Student: The target is a DNA-binding MarR family transcriptional regulator from Comamonadaceae.

Target sequence: MPTPPAPHAADAAGPERPACTYTTAHQLARLVRQHYDAELGAIGLRATQYRLLVEILAHGPVRPCDLAERMSLSPSTLTRNLKPLIAAGWVDLGPGLDGRTRSVCITAAGRSKCAEGRPRWSLAQAKVHRLIGSRQVGALHALVGQCLTSISAAAE

Starting nanobody sequence: QVQLVESGGGLVQAGGSLRLSCAASRSTSIPFIMGWYRQAPGKQRELVADIASGGNPNYADSVKGRFTIARDNAKNTAYLQMNSLKPEDTAVYYCNADIDKFPPRELWGQGTQVTVSS

Tutor: All structures and binding effects here are computational predictions, not experimental measurements.

Student: Characterise the effect of the nanobody mutations P57A/P103G on binding.

Tutor: Predicted binding improves, and this variant becomes the baseline. In CDR3, P103 rests against target Q125, whereas G103 makes a backbone hydrogen bond to target R118. In CDR2, P57 has no steady contact and A57 only grazes target R111. Binder F32, A52 and N56 replace I33 against target L57, while binder P104 leaves target R118 and W121. Removing two rigid prolines may let the loops settle differently, but neither mutation can be credited alone.

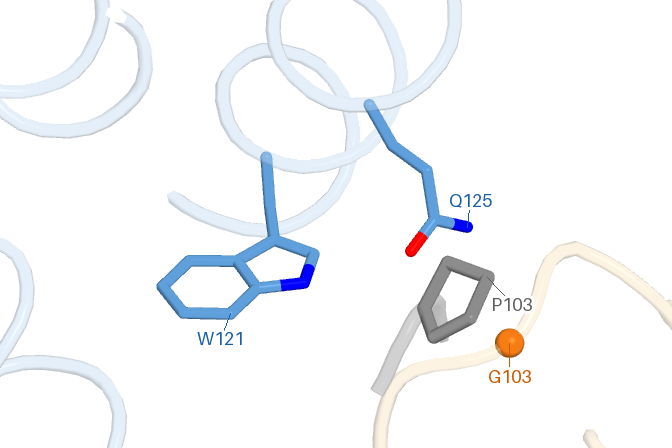
P103G near target W121 and Q125, with the old side chain in gray, the new residue in orange and the target's residues in blue. Throughout, dashed lines are the polar contacts of just the one model drawn; only those that persist from model to model count as bonds in the text.

Student: Should I expect G54T to leave binding intact, or change it?

Tutor: Expect a large change for the worse. Binder G54 in CDR2 shares a backbone-to-backbone hydrogen bond with target A58, and with threonine there is no reliable binding pose. Such a close approach probably depends on glycine's small size or backbone freedom.

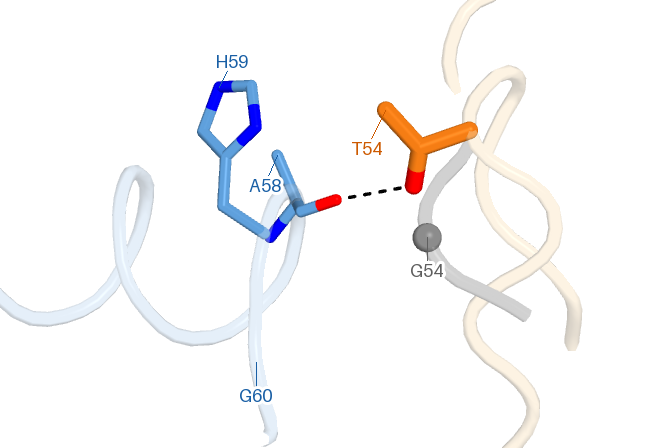
G54T beside target A58, H59 and G60.

Student: How's binding affected by F32L/S53D?

Tutor: Very negatively, the predictions say. In the baseline, F32 in CDR1 lies against target V54, L57 and A58, while S53 in CDR2 hydrogen-bonds to the backbone of that A58. The variant cannot be placed with confidence. Aspartate normally cannot donate a side-chain hydrogen bond as serine does, which may matter, though either mutation could contribute.

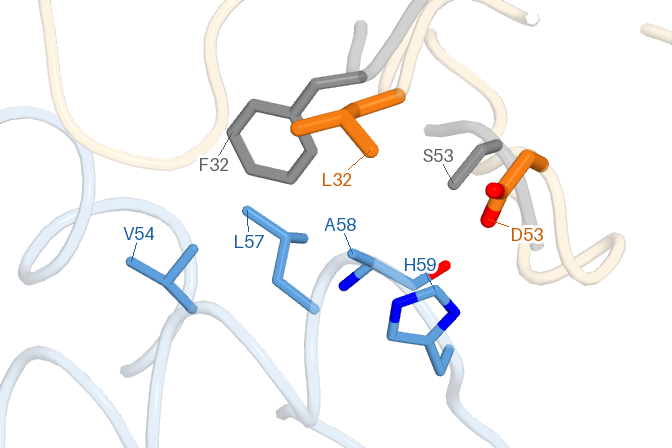
F32L/S53D with target V54, L57, A58 and H59.

Student: Characterise the effect of A57T.

Tutor: Predicted binding suffers greatly. Alanine and threonine both just brush target R111. Further away, target R118 loses its hydrogen bond to the backbone of binder G103 and gains a salt bridge with binder E106. These contacts don't readily explain so large a drop.

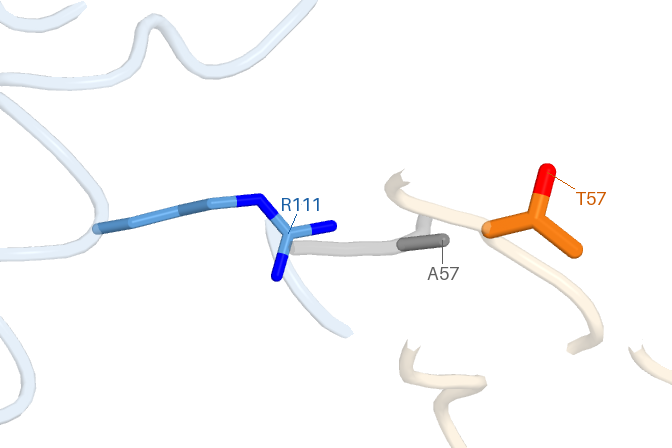
A57T beside target R111.

Student: Would N56F leave binding intact, or change it?

Tutor: It changes modelled binding, much for the better, and joins the baseline. Binder N56 in CDR2 touches target L57 and makes backbone and side-chain hydrogen bonds with target R111. F56 gives up those bonds and nestles against target L57, I106, T107 and R111. Covering this patch with a broad nonpolar ring seems to be worth more than the polar bonds, for which water competes.

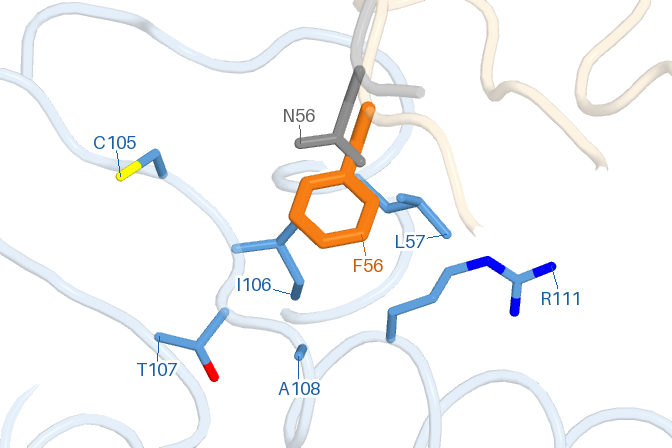
N56F among target L57, C105, I106, T107, A108 and R111.

Student: How's binding affected by F56Y/D98Q?

Tutor: Negatively, in the prediction. Y56 keeps target L57, I106 and R111 but loses T107. In CDR3, D98 forms a salt bridge with target R118; neutral Q98 still leans on that arginine but offers a hydrogen bond instead. The cost could come from the added hydroxyl, the missing charge or both.

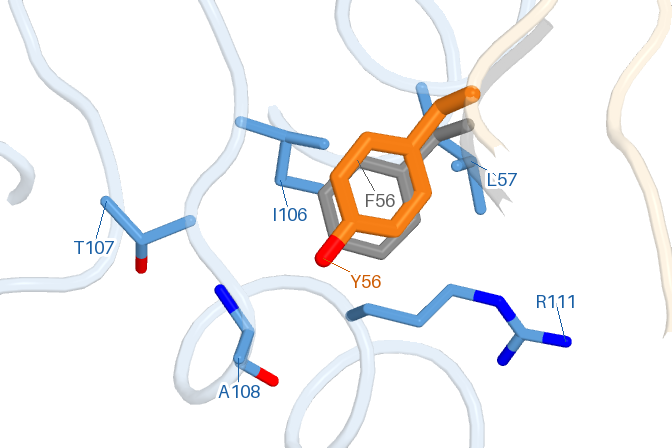
F56Y with target L57, I106, T107, A108 and R111.

Student: Describe what A52I/S53I does to binding.

Tutor: Computed binding suffers badly, and no dependable pose emerges. In the baseline, A52 sits against target L57 and S53 bonds to the backbone of target A58. Two branched isoleucines plausibly crowd this stretch of CDR2, besides removing the serine hydroxyl.

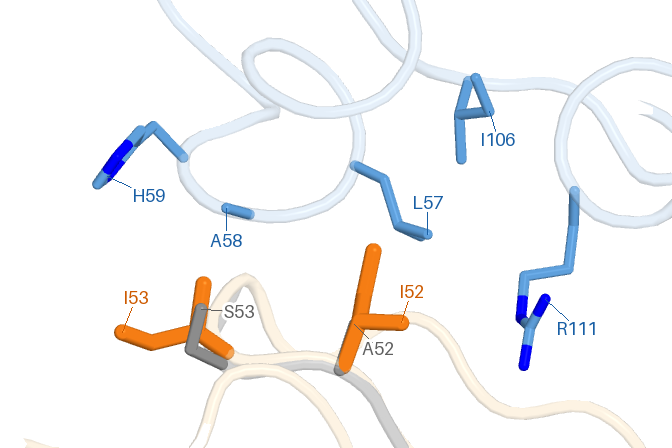
A52I/S53I laid onto the earlier design's pose, with target L57, A58, H59, I106 and R111.

Student: Should I expect D98P to preserve binding, or change it?

Tutor: Expect it to become far worse. Proline cannot reproduce the aspartate's salt bridge to target R118, and it may also distort the base of CDR3. The variant's placement is too uncertain to tell these effects apart.

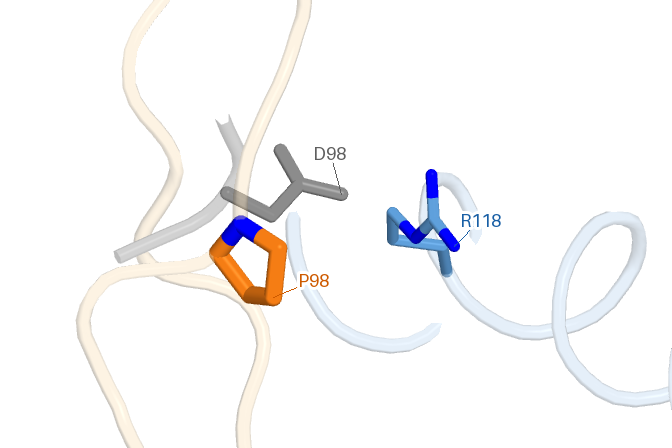
D98P beside target R118.

Student: How's binding affected by A52L?

Tutor: Very negatively, as modelled. Alanine fits against target L57, but leucine yields no trustworthy pose. Both are nonpolar, so size is the likely problem, which also fits the result for A52I/S53I.

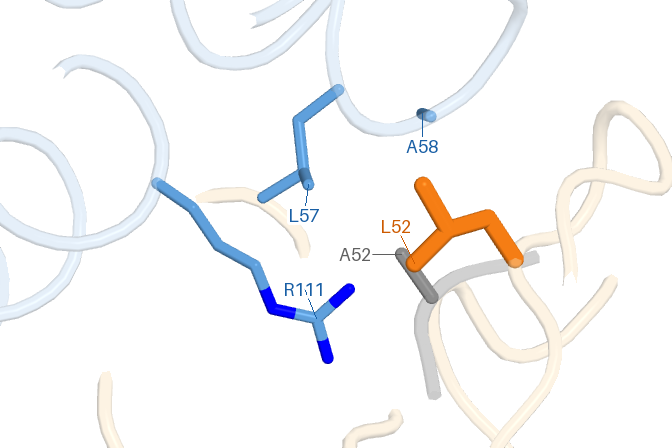
A52L with target L57, A58 and R111.

Student: Characterise the effect of F56L.

Tutor: Predicted binding suffers. The ring's contacts with target L57, I106, T107 and R111 give way to leucine resting on target C105, while binder I33 returns to target L57. Being hydrophobic is apparently not enough here: phenylalanine's flat shape and reach seem to count.

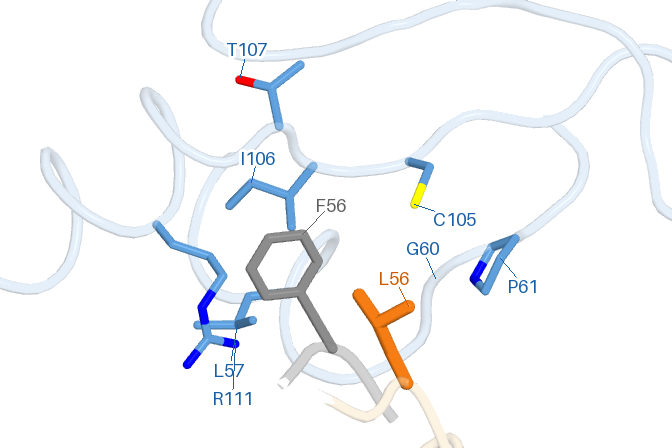
F56L among target L57, G60, P61, C105, I106, T107 and R111.

Student: Does F32Y/F102W leave binding intact, or change it?

Tutor: It changes predicted binding, much for the worse. Y32 keeps target L57 and A58 but loses V54. In CDR3, W102 meets target Y50, R51, V54 and W121 just as F102 does, but its backbone hydrogen bond moves from target W121 to Q125. Although binder I33 gains target L57, binder F56 loses target L57 and T107, and binder D98 lies less snugly against target R118. The larger aromatics may shift the whole nanobody, though their shares of the effect are unknown.

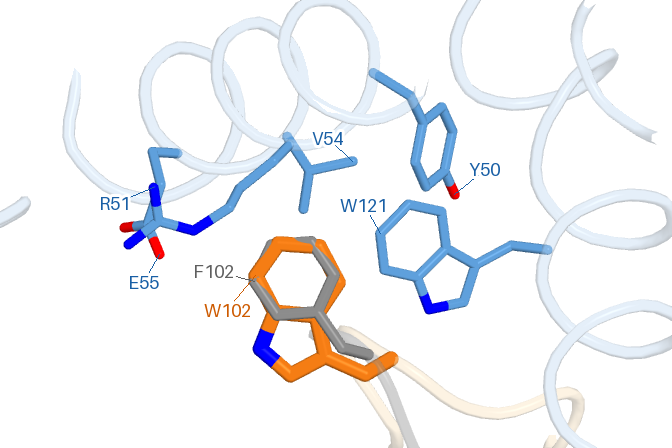
F102W with target Y50, R51, V54, E55 and W121.

Student: How's binding affected by D98E?

Tutor: It isn't, really, according to the prediction. Glutamate keeps both the close contact and the salt bridge with target R118, and binder D100 adds a backbone hydrogen bond to that arginine without evident benefit. This suggests that either acid's length is acceptable. The baseline retains D98.

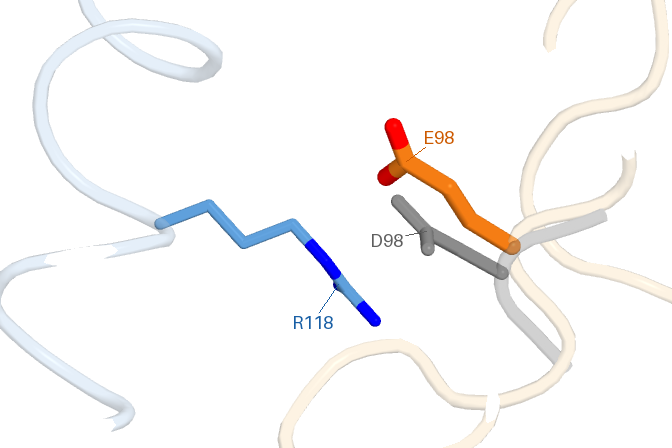
D98E beside target R118.

Student: Describe the effect of S53W.

Tutor: Modelled binding suffers severely. Serine's hydroxyl bonds to the backbone of target A58, whereas the tryptophan variant has no convincing pose. There is probably too little room for a large ring so near the target's main chain.

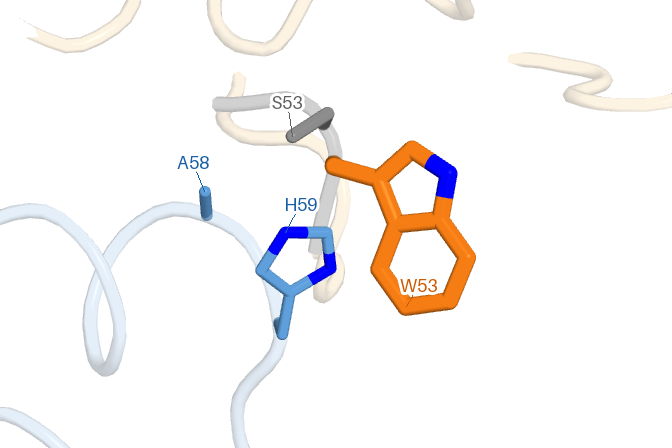
S53W beside target A58 and H59.

Student: Should I expect F56L/F102M to leave binding intact, or change it?

Tutor: Expect a change, far for the worse. L56 only skims target G60, P61, C105 and I106, in place of the ring's close fit. M102 holds target Y50, V54 and W121 but loses R51 and the backbone hydrogen bond to W121. Binder I33 again picks up target L57. Since F56L alone costs less, F102M appears to add a penalty of its own.

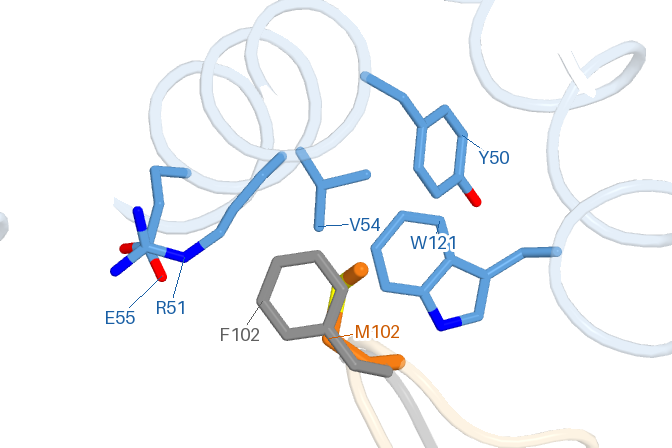
F102M with target Y50, R51, V54, E55 and W121.

Student: How's binding affected by F32L/K101R?

Tutor: Negatively, as computed. L32 retains target V54, L57 and A58. In CDR3, R101 keeps lysine's salt bridge to target E55 and hydrogen bond to target H59, while its packing shifts from target V54, E55 and A58 to V54, A58 and H59. Binder F56 trades target L57 for A108. With so much preserved, the contacts offer no clear cause.

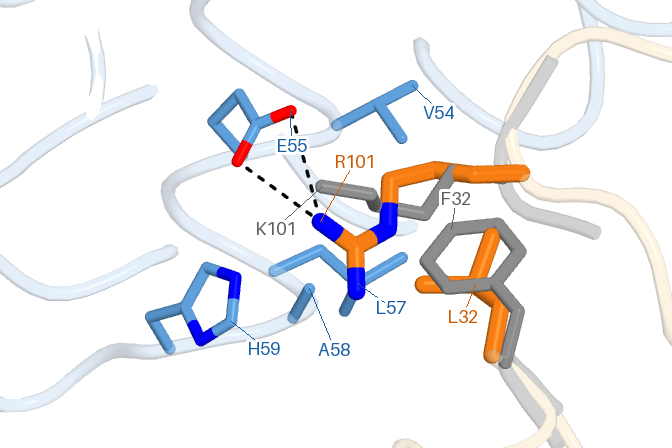
F32L/K101R with target V54, E55, L57, A58 and H59.

Student: Characterise the effect of S53Y/D98Q.

Tutor: Predicted binding suffers heavily, and the nanobody cannot be reliably positioned. The mutations remove the serine that bonds to target A58 and the charge that pairs with target R118. D98Q still permits a pose when combined with F56Y, so bulk at binder position 53 is the likelier main cause.

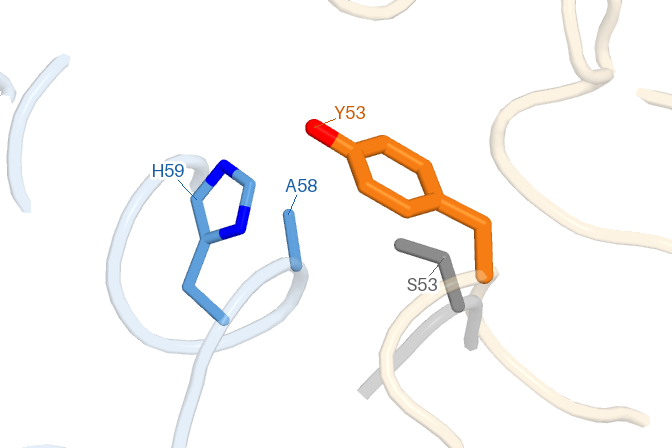
S53Y beside target A58 and H59.

Student: Would D50E preserve binding, or change it?

Tutor: It changes predicted binding, much for the worse. Binder D50 in CDR2 forms a salt bridge with target R111, but E50 finds no lasting partner on the target. Binder F56 also exchanges target T107 for C105. The charge is the same, so the extra methylene presumably spoils the geometry, even though the same swap is tolerated at binder position 98.

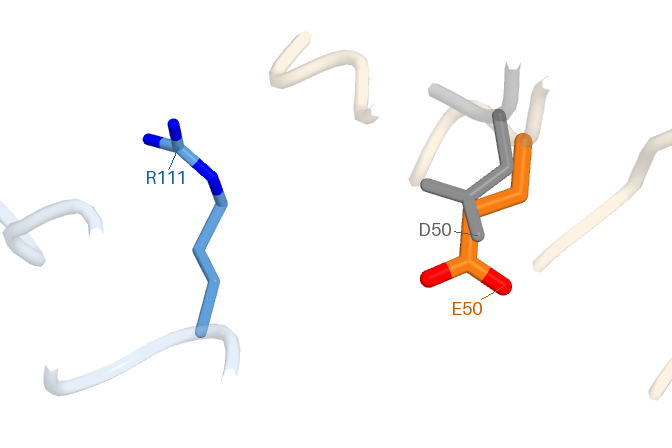
D50E beside target R111.

Student: Which design comes out best overall?

Tutor: The one carrying N56F/P57A/P103G. It is predicted to bind far better than the starting nanobody, and its interface is modelled with confidence.

Its sequence: QVQLVESGGGLVQAGGSLRLSCAASRSTSIPFIMGWYRQAPGKQRELVADIASGGFANYADSVKGRFTIARDNAKNTAYLQMNSLKPEDTAVYYCNADIDKFGPRELWGQGTQVTVSS

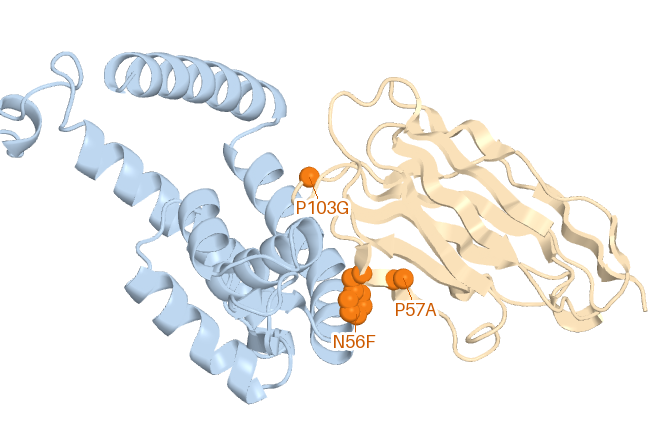
The whole final complex, with the target in pale blue, the binder in pale orange and the side chains changed by N56F/P57A/P103G as orange spheres.

Student: What does this target want from a binder?

Tutor: The predictions favor three nonpolar anchors: binder F56 on target L57, I106, T107 and R111, binder F102 on target Y50, R51, V54 and W121, and binder F32 on target V54, L57 and A58. The case for phenylalanine is clearest at 56, since the other two change only in double mutants.

Around these, they favor complementary charges: binder D50 with target R111, binder D98 or E98 with target R118, and binder K101 with target E55. Where CDR2 approaches target L57 and A58, they favor the binder's small A52, S53 and G54. They also prefer binder A57 and G103, taken together, to the original prolines.

On the binder, the predictions argue against added bulk at 52 to 54, a longer acid at 50, leucine at 56, threonine at 57 and proline at 98.